Mutating a nanobody against a toxin-antitoxin translational repressor

The surface this nanobody covers centres on a helix, where exposed leucines lie among arginine, glutamine and aspartate side chains, with a strand near the target's N terminus close by. The target is the cytotoxic translational repressor of a toxin-antitoxin stability system from a Verrucomicrobiota bacterium.

Target sequence: MLQIIFSPVSAKELAAMPRAVQLELLDGFQVLPSDFEKADEKYGVLTRGGKTIYRYRVKDYRIYFEKRDDIINVLCVLNKNTFKDFLYRSKWPMSEDQLLQENPKFWQLLENR

Starting nanobody: QVQLQESGGGLVQAGGSLRLSCAASAALDNIYASGWYRQAPGKERAAAAAAWSDGTIYAADSVKGRFTISRDNAKNTVYLQMNSLKPEDTAVYYCAALERTDGLPPYWGQGTQVTVSS

Backbone model:
Amino acid sequence: MLQIIFSPVSAKELAAMPRAVQLELLDGFQVLPSDFEKADEKYGVLTRGGKTIYRYRVKDYRIYFEKRDDIINVLCVLNKNTFKDFLYRSKWPMSEDQLLQENPKFWQLLENR
Amino acid sequence: QVQLQESGGGLVQAGGSLRLSCAASAALDNIYASGWYRQAPGKERAAAAAAWSDGTIYAADSVKGRFTISRDNAKNTVYLQMNSLKPEDTAVYYCAALERTDGLPPYWGQGTQVTVSS
Repeated sequence: MLQIIFSPVSAKELAAMPRAVQLELLDGFQVLPSDFEKADEKYGVLTRGGKTIYRYRVKDYRIYFEKRDDIINVLCVLNKNTFKDFLYRSKWPMSEDQLLQENPKFWQLLENR
Repeated sequence: QVQLQESGGGLVQAGGSLRLSCAASAALDNIYASGWYRQAPGKERAAAAAAWSDGTIYAADSVKGRFTISRDNAKNTVYLQMNSLKPEDTAVYYCAALERTDGLPPYWGQGTQVTVSS
């Protein structure tokens, strides 16, 4: 059984989300281990400097977490609209995951979680 | 370790009522949220109704005004009163409870079948 852990910051972010989104998120983390190994619309994978994190999508929210064995550690919850500071790119068509993966500020945010 | 057990499901005619119960095996003093999810045939499981410790209530648009969630702390039981049932409410209903948001997964029941005939 997966054990899901929220950091103090991510727990506050969860509690601040709309109640319907909270319910959908908590149901959605009933994921078999094999499902984490396949990137799709449900979740993605971001890698930088040897670190790997995963993304789960709930409506306009993105949940970023790391996984070790049967433990899921939630690092942050971002709203689609709060991506604006991370997503400014005028030259290339890139996905949200690609833009965040290449943004040092995003990875600095995760380090204090 | 808390275990949840649903009861009160069954067959009912459209327009009828049912009350589902979700009994916990031990006192749930630190419950942040509790509620009912349902999974209709061929559909993904989704929240139907839920309650938070601060008194906030959620009900899906499809059940607003018809489903009421309540709790009896003395009996460690959460209830779902379902009125004006429709065939579209046919599903397996699961209760869930989350103690804190800071490190424990939700507890889940095994589900109870509700079938609404036309």

All structures and binding effects described here are predicted by computer, and none has been measured. Residues are numbered sequentially along each chain, without an antibody numbering scheme.

At the start, binder Tyr37, Ala47, Ala50, Trp52 and Tyr58 surround target Leu23, while binder Leu98 meets target Leu26. Salt bridges join binder Asp54 to target Arg19 and binder Arg45 to target Asp27. The interface thus uses the nanobody's framework as well as its binding loops, the CDRs. Each mutant is made from, and compared with, the best design so far, called the incumbent.

1. Leu104Ile, in CDR3, is predicted to be tolerated, with no real gain. Leucine only grazes target Ile4, and its isomer does the same. Moving a branch in so loosely engaged a side chain probably changes little, and the starting design remains the incumbent.

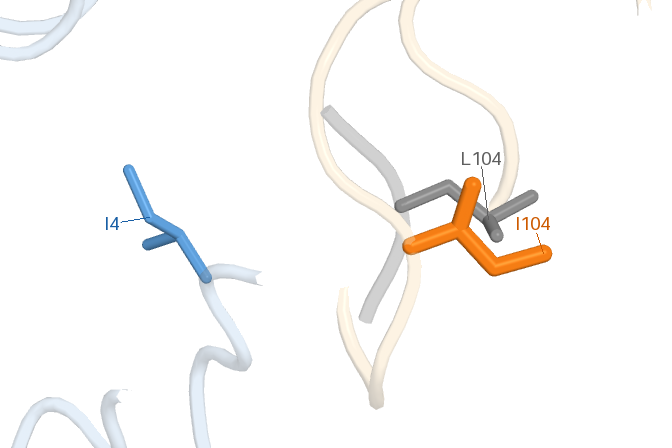
Leu104Ile beside target Ile4, with the old side chain in gray, the new one in orange and the target in blue. Throughout, dashed lines are the polar contacts of just the one model drawn; the text counts only contacts that most of the models share.

2. Leu98Arg, also in CDR3, gives a much poorer predicted binder and is discarded. Leucine rests against target Leu26, whereas the mutant cannot be placed reliably on the target. A likely reason is the cost of burying a charge against a hydrophobic side chain.

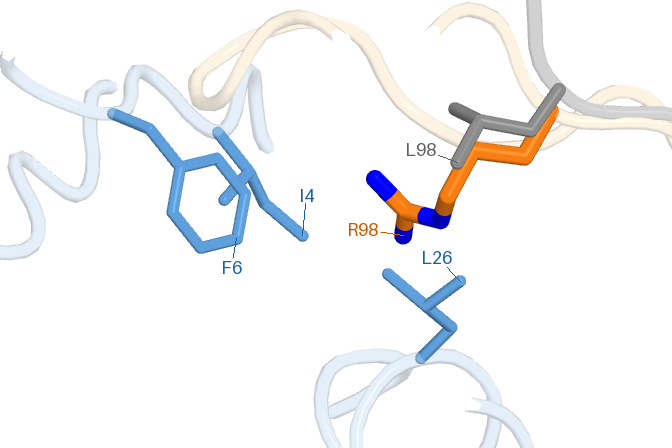
Leu98Arg, overlaid on the incumbent's pose, with target Ile4, Phe6 and Leu26.

3. With Pro105Tyr in CDR3, predicted binding is much stronger. Proline merely brushes target Leu2 and Ile4, while tyrosine lies against Ile5. Binder Leu104 gains a backbone-to-backbone hydrogen bond with target Phe6 and contact with Ala11. Binder Tyr32 also reaches target Ala15, though binder Tyr58 leaves target Ala20. Proline restricts the backbone, so its removal may let the loop pair with the target strand. This mutant becomes the incumbent.

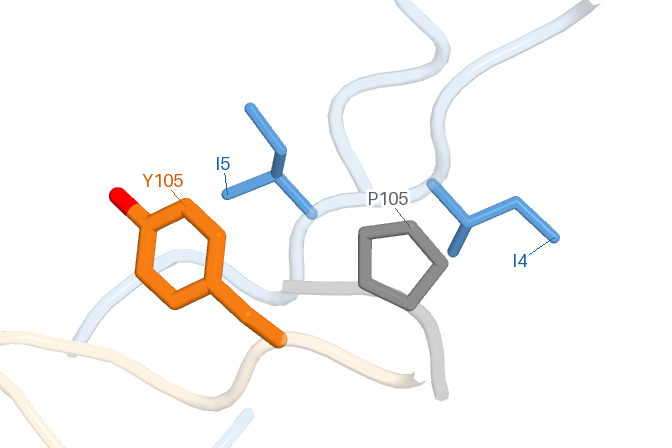
Pro105Tyr near target Ile4 and Ile5, with the earlier binder overlaid on the new pose.

4. Pro106Leu, at the next CDR3 position, is expected to help and is carried forward. Proline contacts target Ile4 and Phe6. Leucine keeps Ile4, forms a backbone hydrogen bond with it and reaches target Leu26, which binder Trp108 gives up. Binder Asp102 also meets target Pro8. Unlike proline, leucine has an amide hydrogen to donate, so it plausibly extends the strand pairing while its side chain bridges strand and helix.

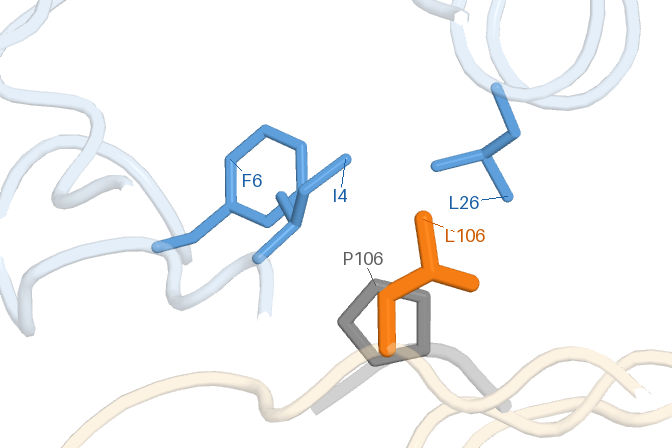
Pro106Leu with target Ile4, Phe6 and Leu26.

5. Tyr32Ile, Tyr58Trp, Leu104Phe and Tyr105Ser together make a better predicted binder, the new incumbent. In CDR3, Phe104 retains leucine's contacts with target Phe6 and Ala11 and extends to Leu14 and Ala15. In CDR2, Trp58 touches target Ala20 as well as Leu23. Ile32, in CDR1, loses tyrosine's contact with target Ala15 and hydrogen bond to Gln22, and Ser105 only skims the strand. Elsewhere, binder Glu44 gains a salt bridge to target Lys42, and binder Asp102 eases off target Pro8. The larger aromatic rings may outweigh the losses, but no single mutation can be credited.

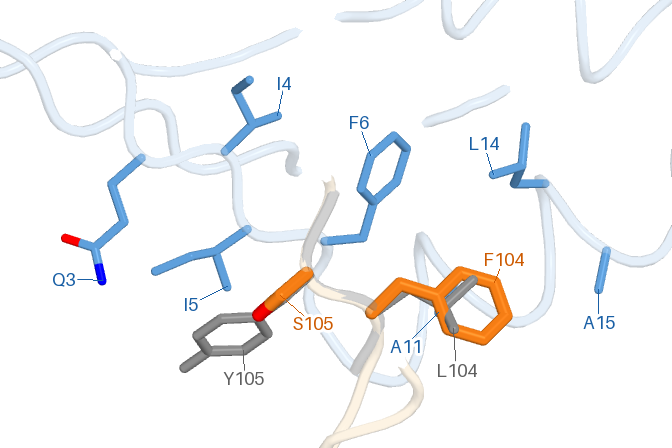
Leu104Phe and Tyr105Ser with target Gln3 to Phe6, Ala11, Leu14 and Ala15.

6. Combining Leu98Ser, Gly103Pro, Phe104Tyr and Leu106Asn leaves the nanobody far less likely to bind, by the model. No dependable complex emerges, and the incumbent stays. Both leucines that touch target Leu26 become polar, and proline stiffens the loop just before its paired segment. Any of these changes could contribute.

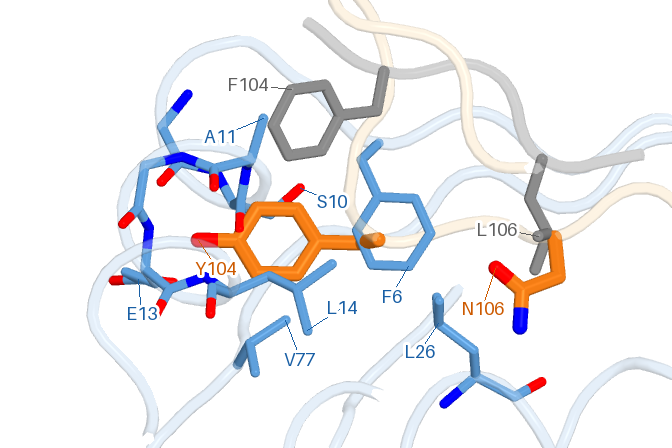
Phe104Tyr and Leu106Asn, overlaid on the incumbent's pose, with target residues including Phe6, Ala11, Leu14 and Leu26.

7. Gly103Tyr is predicted to be very damaging and is dropped. Glycine lies lightly against target Phe6, Ser7, Pro8 and Ala11, but tyrosine sits at Gln3. The backbone partner of binder Phe104 switches from target Phe6 to Ile4, and that of binder Leu106 from target Ile4 to Leu2. Binder Arg45 also loses hydrogen bonds to target Gln30 and the Asp27 backbone. The loop apparently slides along the strand for lack of room.

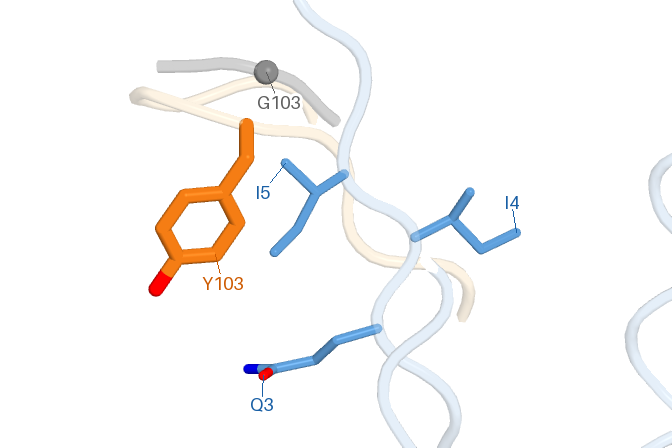
Gly103Tyr with target Gln3, Ile4 and Ile5, the earlier binder overlaid on the new pose.

8. Asp102Lys leaves predicted binding about the same, so the incumbent is kept. Either side chain at this CDR3 position makes only glancing contact with target Pro8. Tolerance of a charge reversal suggests that charge matters little at this edge of the interface.

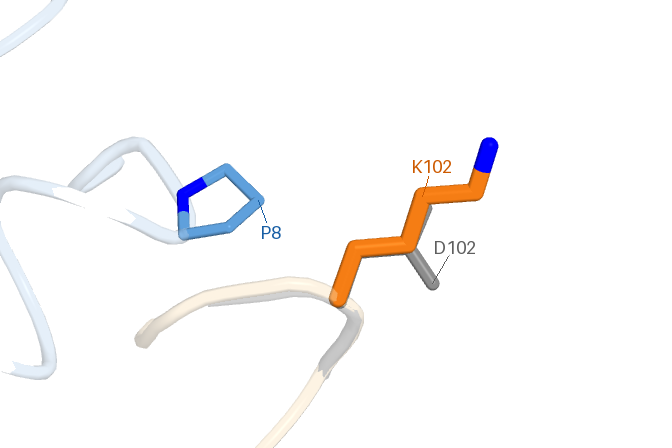
Asp102Lys beside target Pro8.

9. Asp102Tyr is expected to hurt badly and is not retained. The faint contact with target Pro8 disappears, and tyrosine finds no steady partner. Binder Thr56 gains target Arg19, but binder Gln1 leaves target Gln3, and binder Arg45 loses its hydrogen bonds to target Gln30 and the Asp27 backbone. The local contacts do not explain so large an effect.

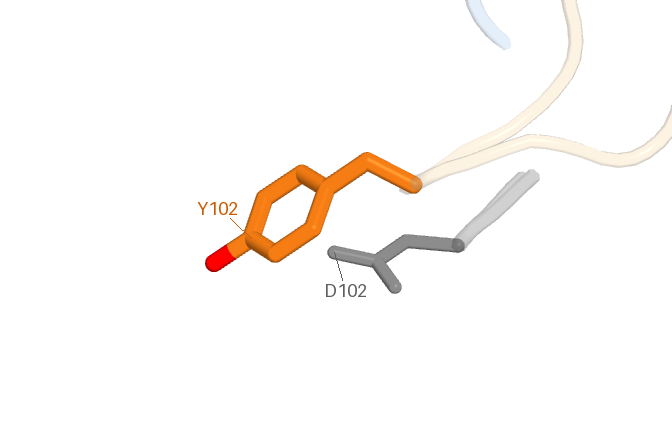
Asp102Tyr, with the earlier binder overlaid on the new pose and no target residue near enough to draw.

10. Leu106Arg makes predicted binding far weaker, and leucine stays. Its side chain nestles among target Ile4, Phe6 and Leu26, while the arginine mutant has no trustworthy placement. Arginine could in principle keep the backbone hydrogen bond, so the likelier problem is a long, charged group in a nonpolar site.

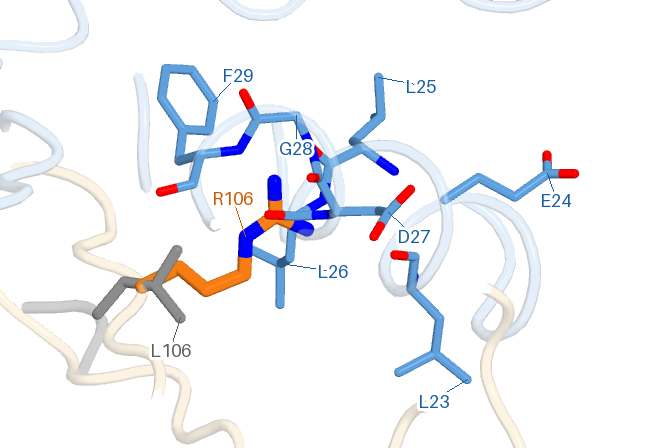
Leu106Arg, overlaid on the incumbent's pose, with target Leu23 through Phe29.

11. Gly103Ala yields a much poorer predicted binder and is set aside. The pose shifts, leaving alanine loosely beside target Ile4 and Ile5. Binder Phe104 pairs with target Ile4, binder Ser105 meets target Met1, and binder Arg45 again loses hydrogen bonds. Even a methyl group seems too much, either because space is tight or because the loop needs backbone angles that favor glycine.

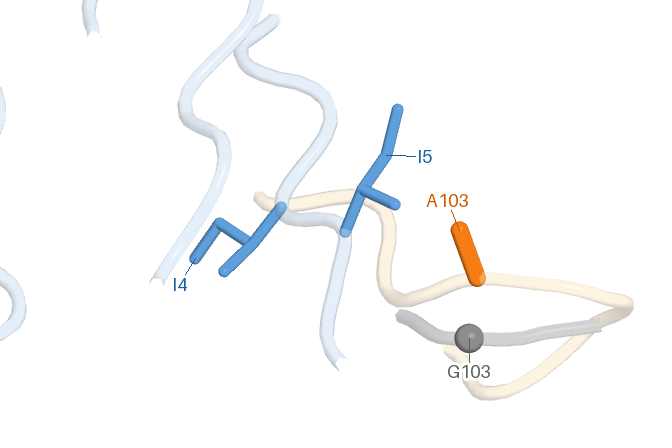
Gly103Ala near target Ile4 and Ile5, with the earlier binder overlaid on the new pose.

12. Trp52Tyr, in CDR2, makes binding much less likely, by the model. Tryptophan spans target Arg19 and Leu23 and hydrogen bonds to Gln22, whereas the mutant's position is uncertain. Tyrosine is also aromatic and a hydrogen bond donor, but its smaller ring probably cannot serve these partners at once. Tryptophan is kept.

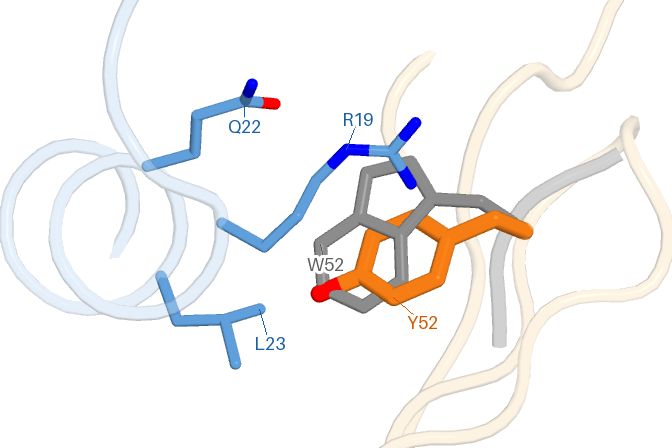
Trp52Tyr, overlaid on the incumbent's pose, with target Arg19, Gln22 and Leu23.

13. For Gly103Arg, predicted binding is far weaker, and the incumbent stands. Arginine lies along target Gln3 and Ile5 in a shifted pose, with binder Phe104 and Leu106 pairing to target Ile4 and Leu2. Binder Arg45 loses the same hydrogen bonds as before. Since aromatic, small and charged replacements all displace the loop, what seems to matter is having no side chain.

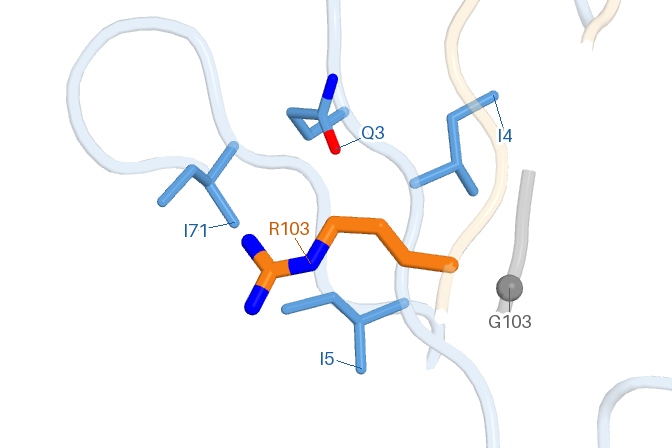
Gly103Arg with target Gln3, Ile4, Ile5 and Ile71, the earlier binder overlaid on the new pose.

14. The set Asp102Glu, Phe104Leu, Ser105Thr and Leu106Thr is predicted to be highly damaging and is rejected. Glu102 still grazes target Pro8, and Thr105 gains target Gln3. The backbone pairing survives, but Leu104 falls short of target Leu14 and Ala15, and Thr106 loses target Phe6 and Leu26 while adding a hydrogen bond to the Ile4 backbone. The salt bridge from binder Glu44 to target Lys42 also goes. The effects cannot be separated, but they suggest that pairing needs hydrophobic packing alongside it.

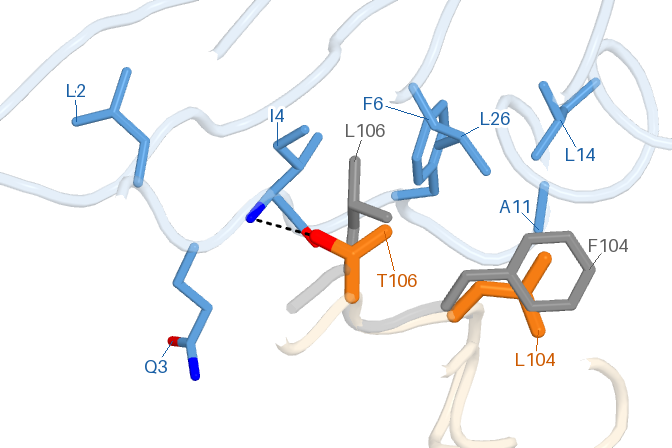
Phe104Leu and Leu106Thr with target residues including Ile4, Phe6, Ala11, Leu14 and Leu26.

15. Asp54Leu, in CDR2, is expected to hurt greatly and is not adopted. Aspartate forms a salt bridge with target Arg19, and with leucine no reliable complex is predicted. The two side chains are similar in shape, which points to the lost charge as the cause.

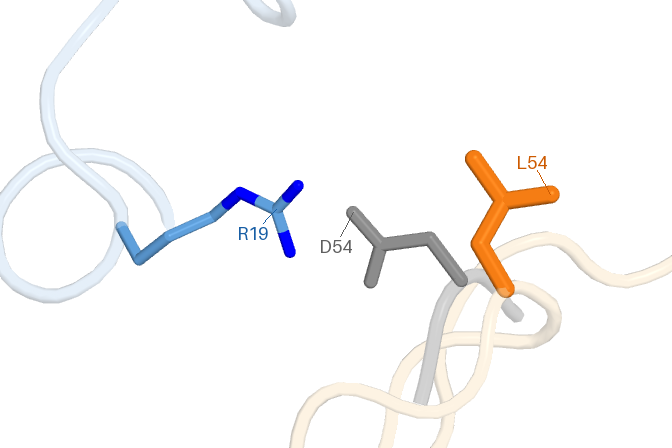
Asp54Leu, overlaid on the incumbent's pose, beside target Arg19.

16. Ala50Leu, Leu98Trp, Phe104Ser and Leu106Gly jointly produce a far poorer predicted binder, leaving the incumbent in place. Without a credible pose, the reasons are conjecture. Larger side chains at binder positions 50 and 98 may crowd target Leu23 and Leu26, while serine and glycine remove the hydrophobic groups that cover target Phe6.

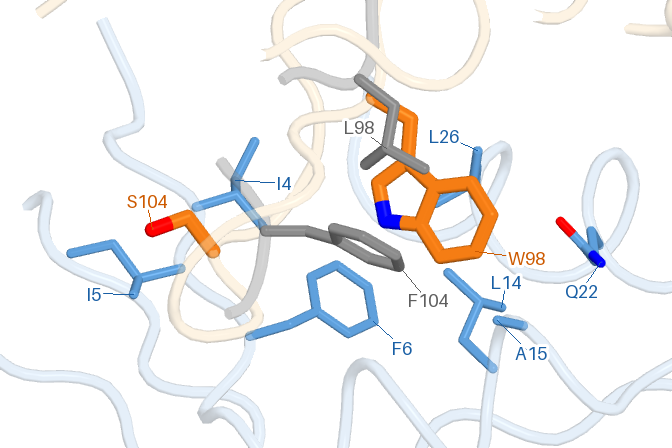
Phe104Ser and Leu98Trp, overlaid on the incumbent's pose, with target residues including Phe6, Leu14, Gln22 and Leu26.

17. Phe104Tyr is predicted to be tolerated, without displacing the incumbent. Tyrosine keeps the backbone bond to target Phe6 and the contacts with Phe6, Ala11 and Leu14, though not Ala15. The site appears to accept either ring, which suggests that the other mutations in mutant 6 account for its result.

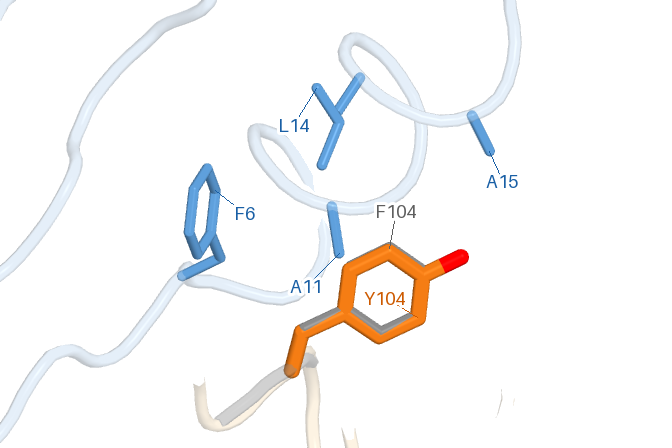
Phe104Tyr with target Phe6, Ala11, Leu14 and Ala15.

18. With Asp54Gly, Asp102Glu, Phe104Leu and Ser105Lys, predicted binding is much weaker, and none is kept. The model finds no convincing arrangement. Binder positions 102 and 105 have little contact to lose, so the likelier causes are the missing salt bridge to target Arg19 and the missing ring beside target Leu14 and Ala15.

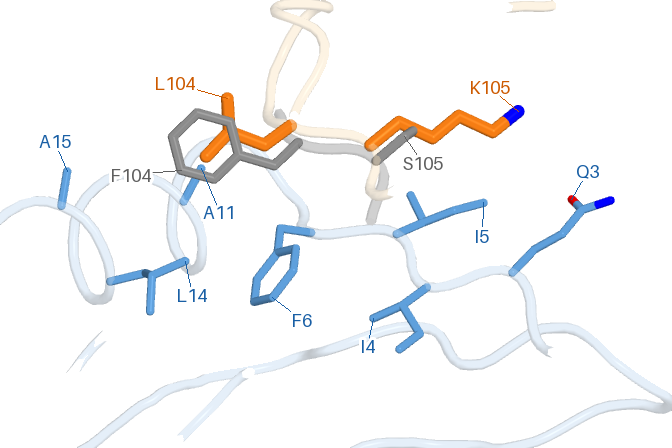
Phe104Leu and Ser105Lys, overlaid on the incumbent's pose, with target Gln3 to Phe6, Ala11, Leu14 and Ala15.

19. Asp54Trp is far less likely to bind, by the model, and the incumbent holds. Tryptophan can stack against arginine, but no well-defined complex supports that here. As with leucine and glycine at this position, losing the negative charge opposite target Arg19 is the simplest explanation.

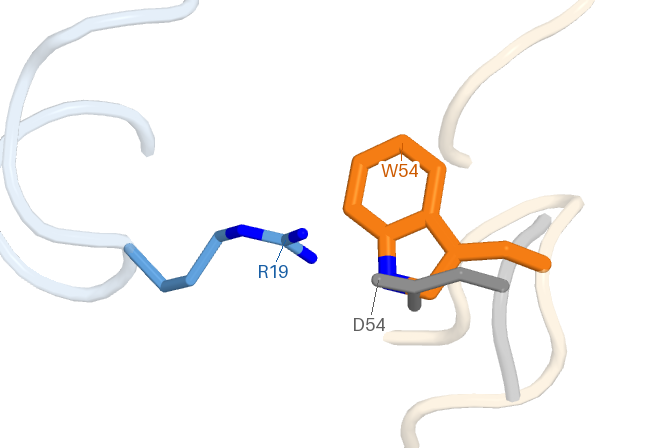
Asp54Trp, overlaid on the incumbent's pose, beside target Arg19.

The best design overall is mutant 5, a far better predicted binder than the starting nanobody. It differs from the start by Tyr32Ile, Tyr58Trp, Leu104Phe, Pro105Ser and Pro106Leu.

Final nanobody: QVQLQESGGGLVQAGGSLRLSCAASAALDNIIASGWYRQAPGKERAAAAAAWSDGTIWAADSVKGRFTISRDNAKNTVYLQMNSLKPEDTAVYYCAALERTDGFSLYWGQGTQVTVSS

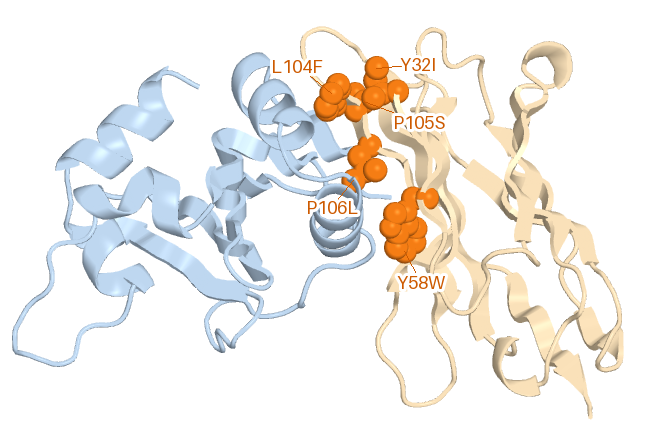
The whole final complex, with the target in pale blue, the binder in pale orange and side chains that differ from the start as orange spheres.

The predictions favor a binder that holds the target's helix and pairs with its N-terminal strand. On the helix, they favor aspartate at binder position 54 opposite target Arg19, tryptophan at 52 across target Arg19, Gln22 and Leu23, and leucine at 98 against target Leu26. Binder Tyr37, Ala47, Ala50 and Trp58 enclose target Leu23, and binder Arg45 and Glu44 pair with target Asp27 and Lys42, although none of these positions is tested alone.

Along the strand, the model prefers glycine at binder position 103 followed by a proline-free stretch whose backbone bonds to target Phe6 and Ile4. Phenylalanine or tyrosine suits position 104, reaching target Ala11 and Leu14, and leucine suits 106, between target Ile4 and Leu26. Position 105 can be as small as serine, and 102 accepts aspartate or lysine but not tyrosine. The predictions argue against adding a side chain at 103, putting arginine at 98 or 106, shrinking the ring at 52 or removing the charge at 54.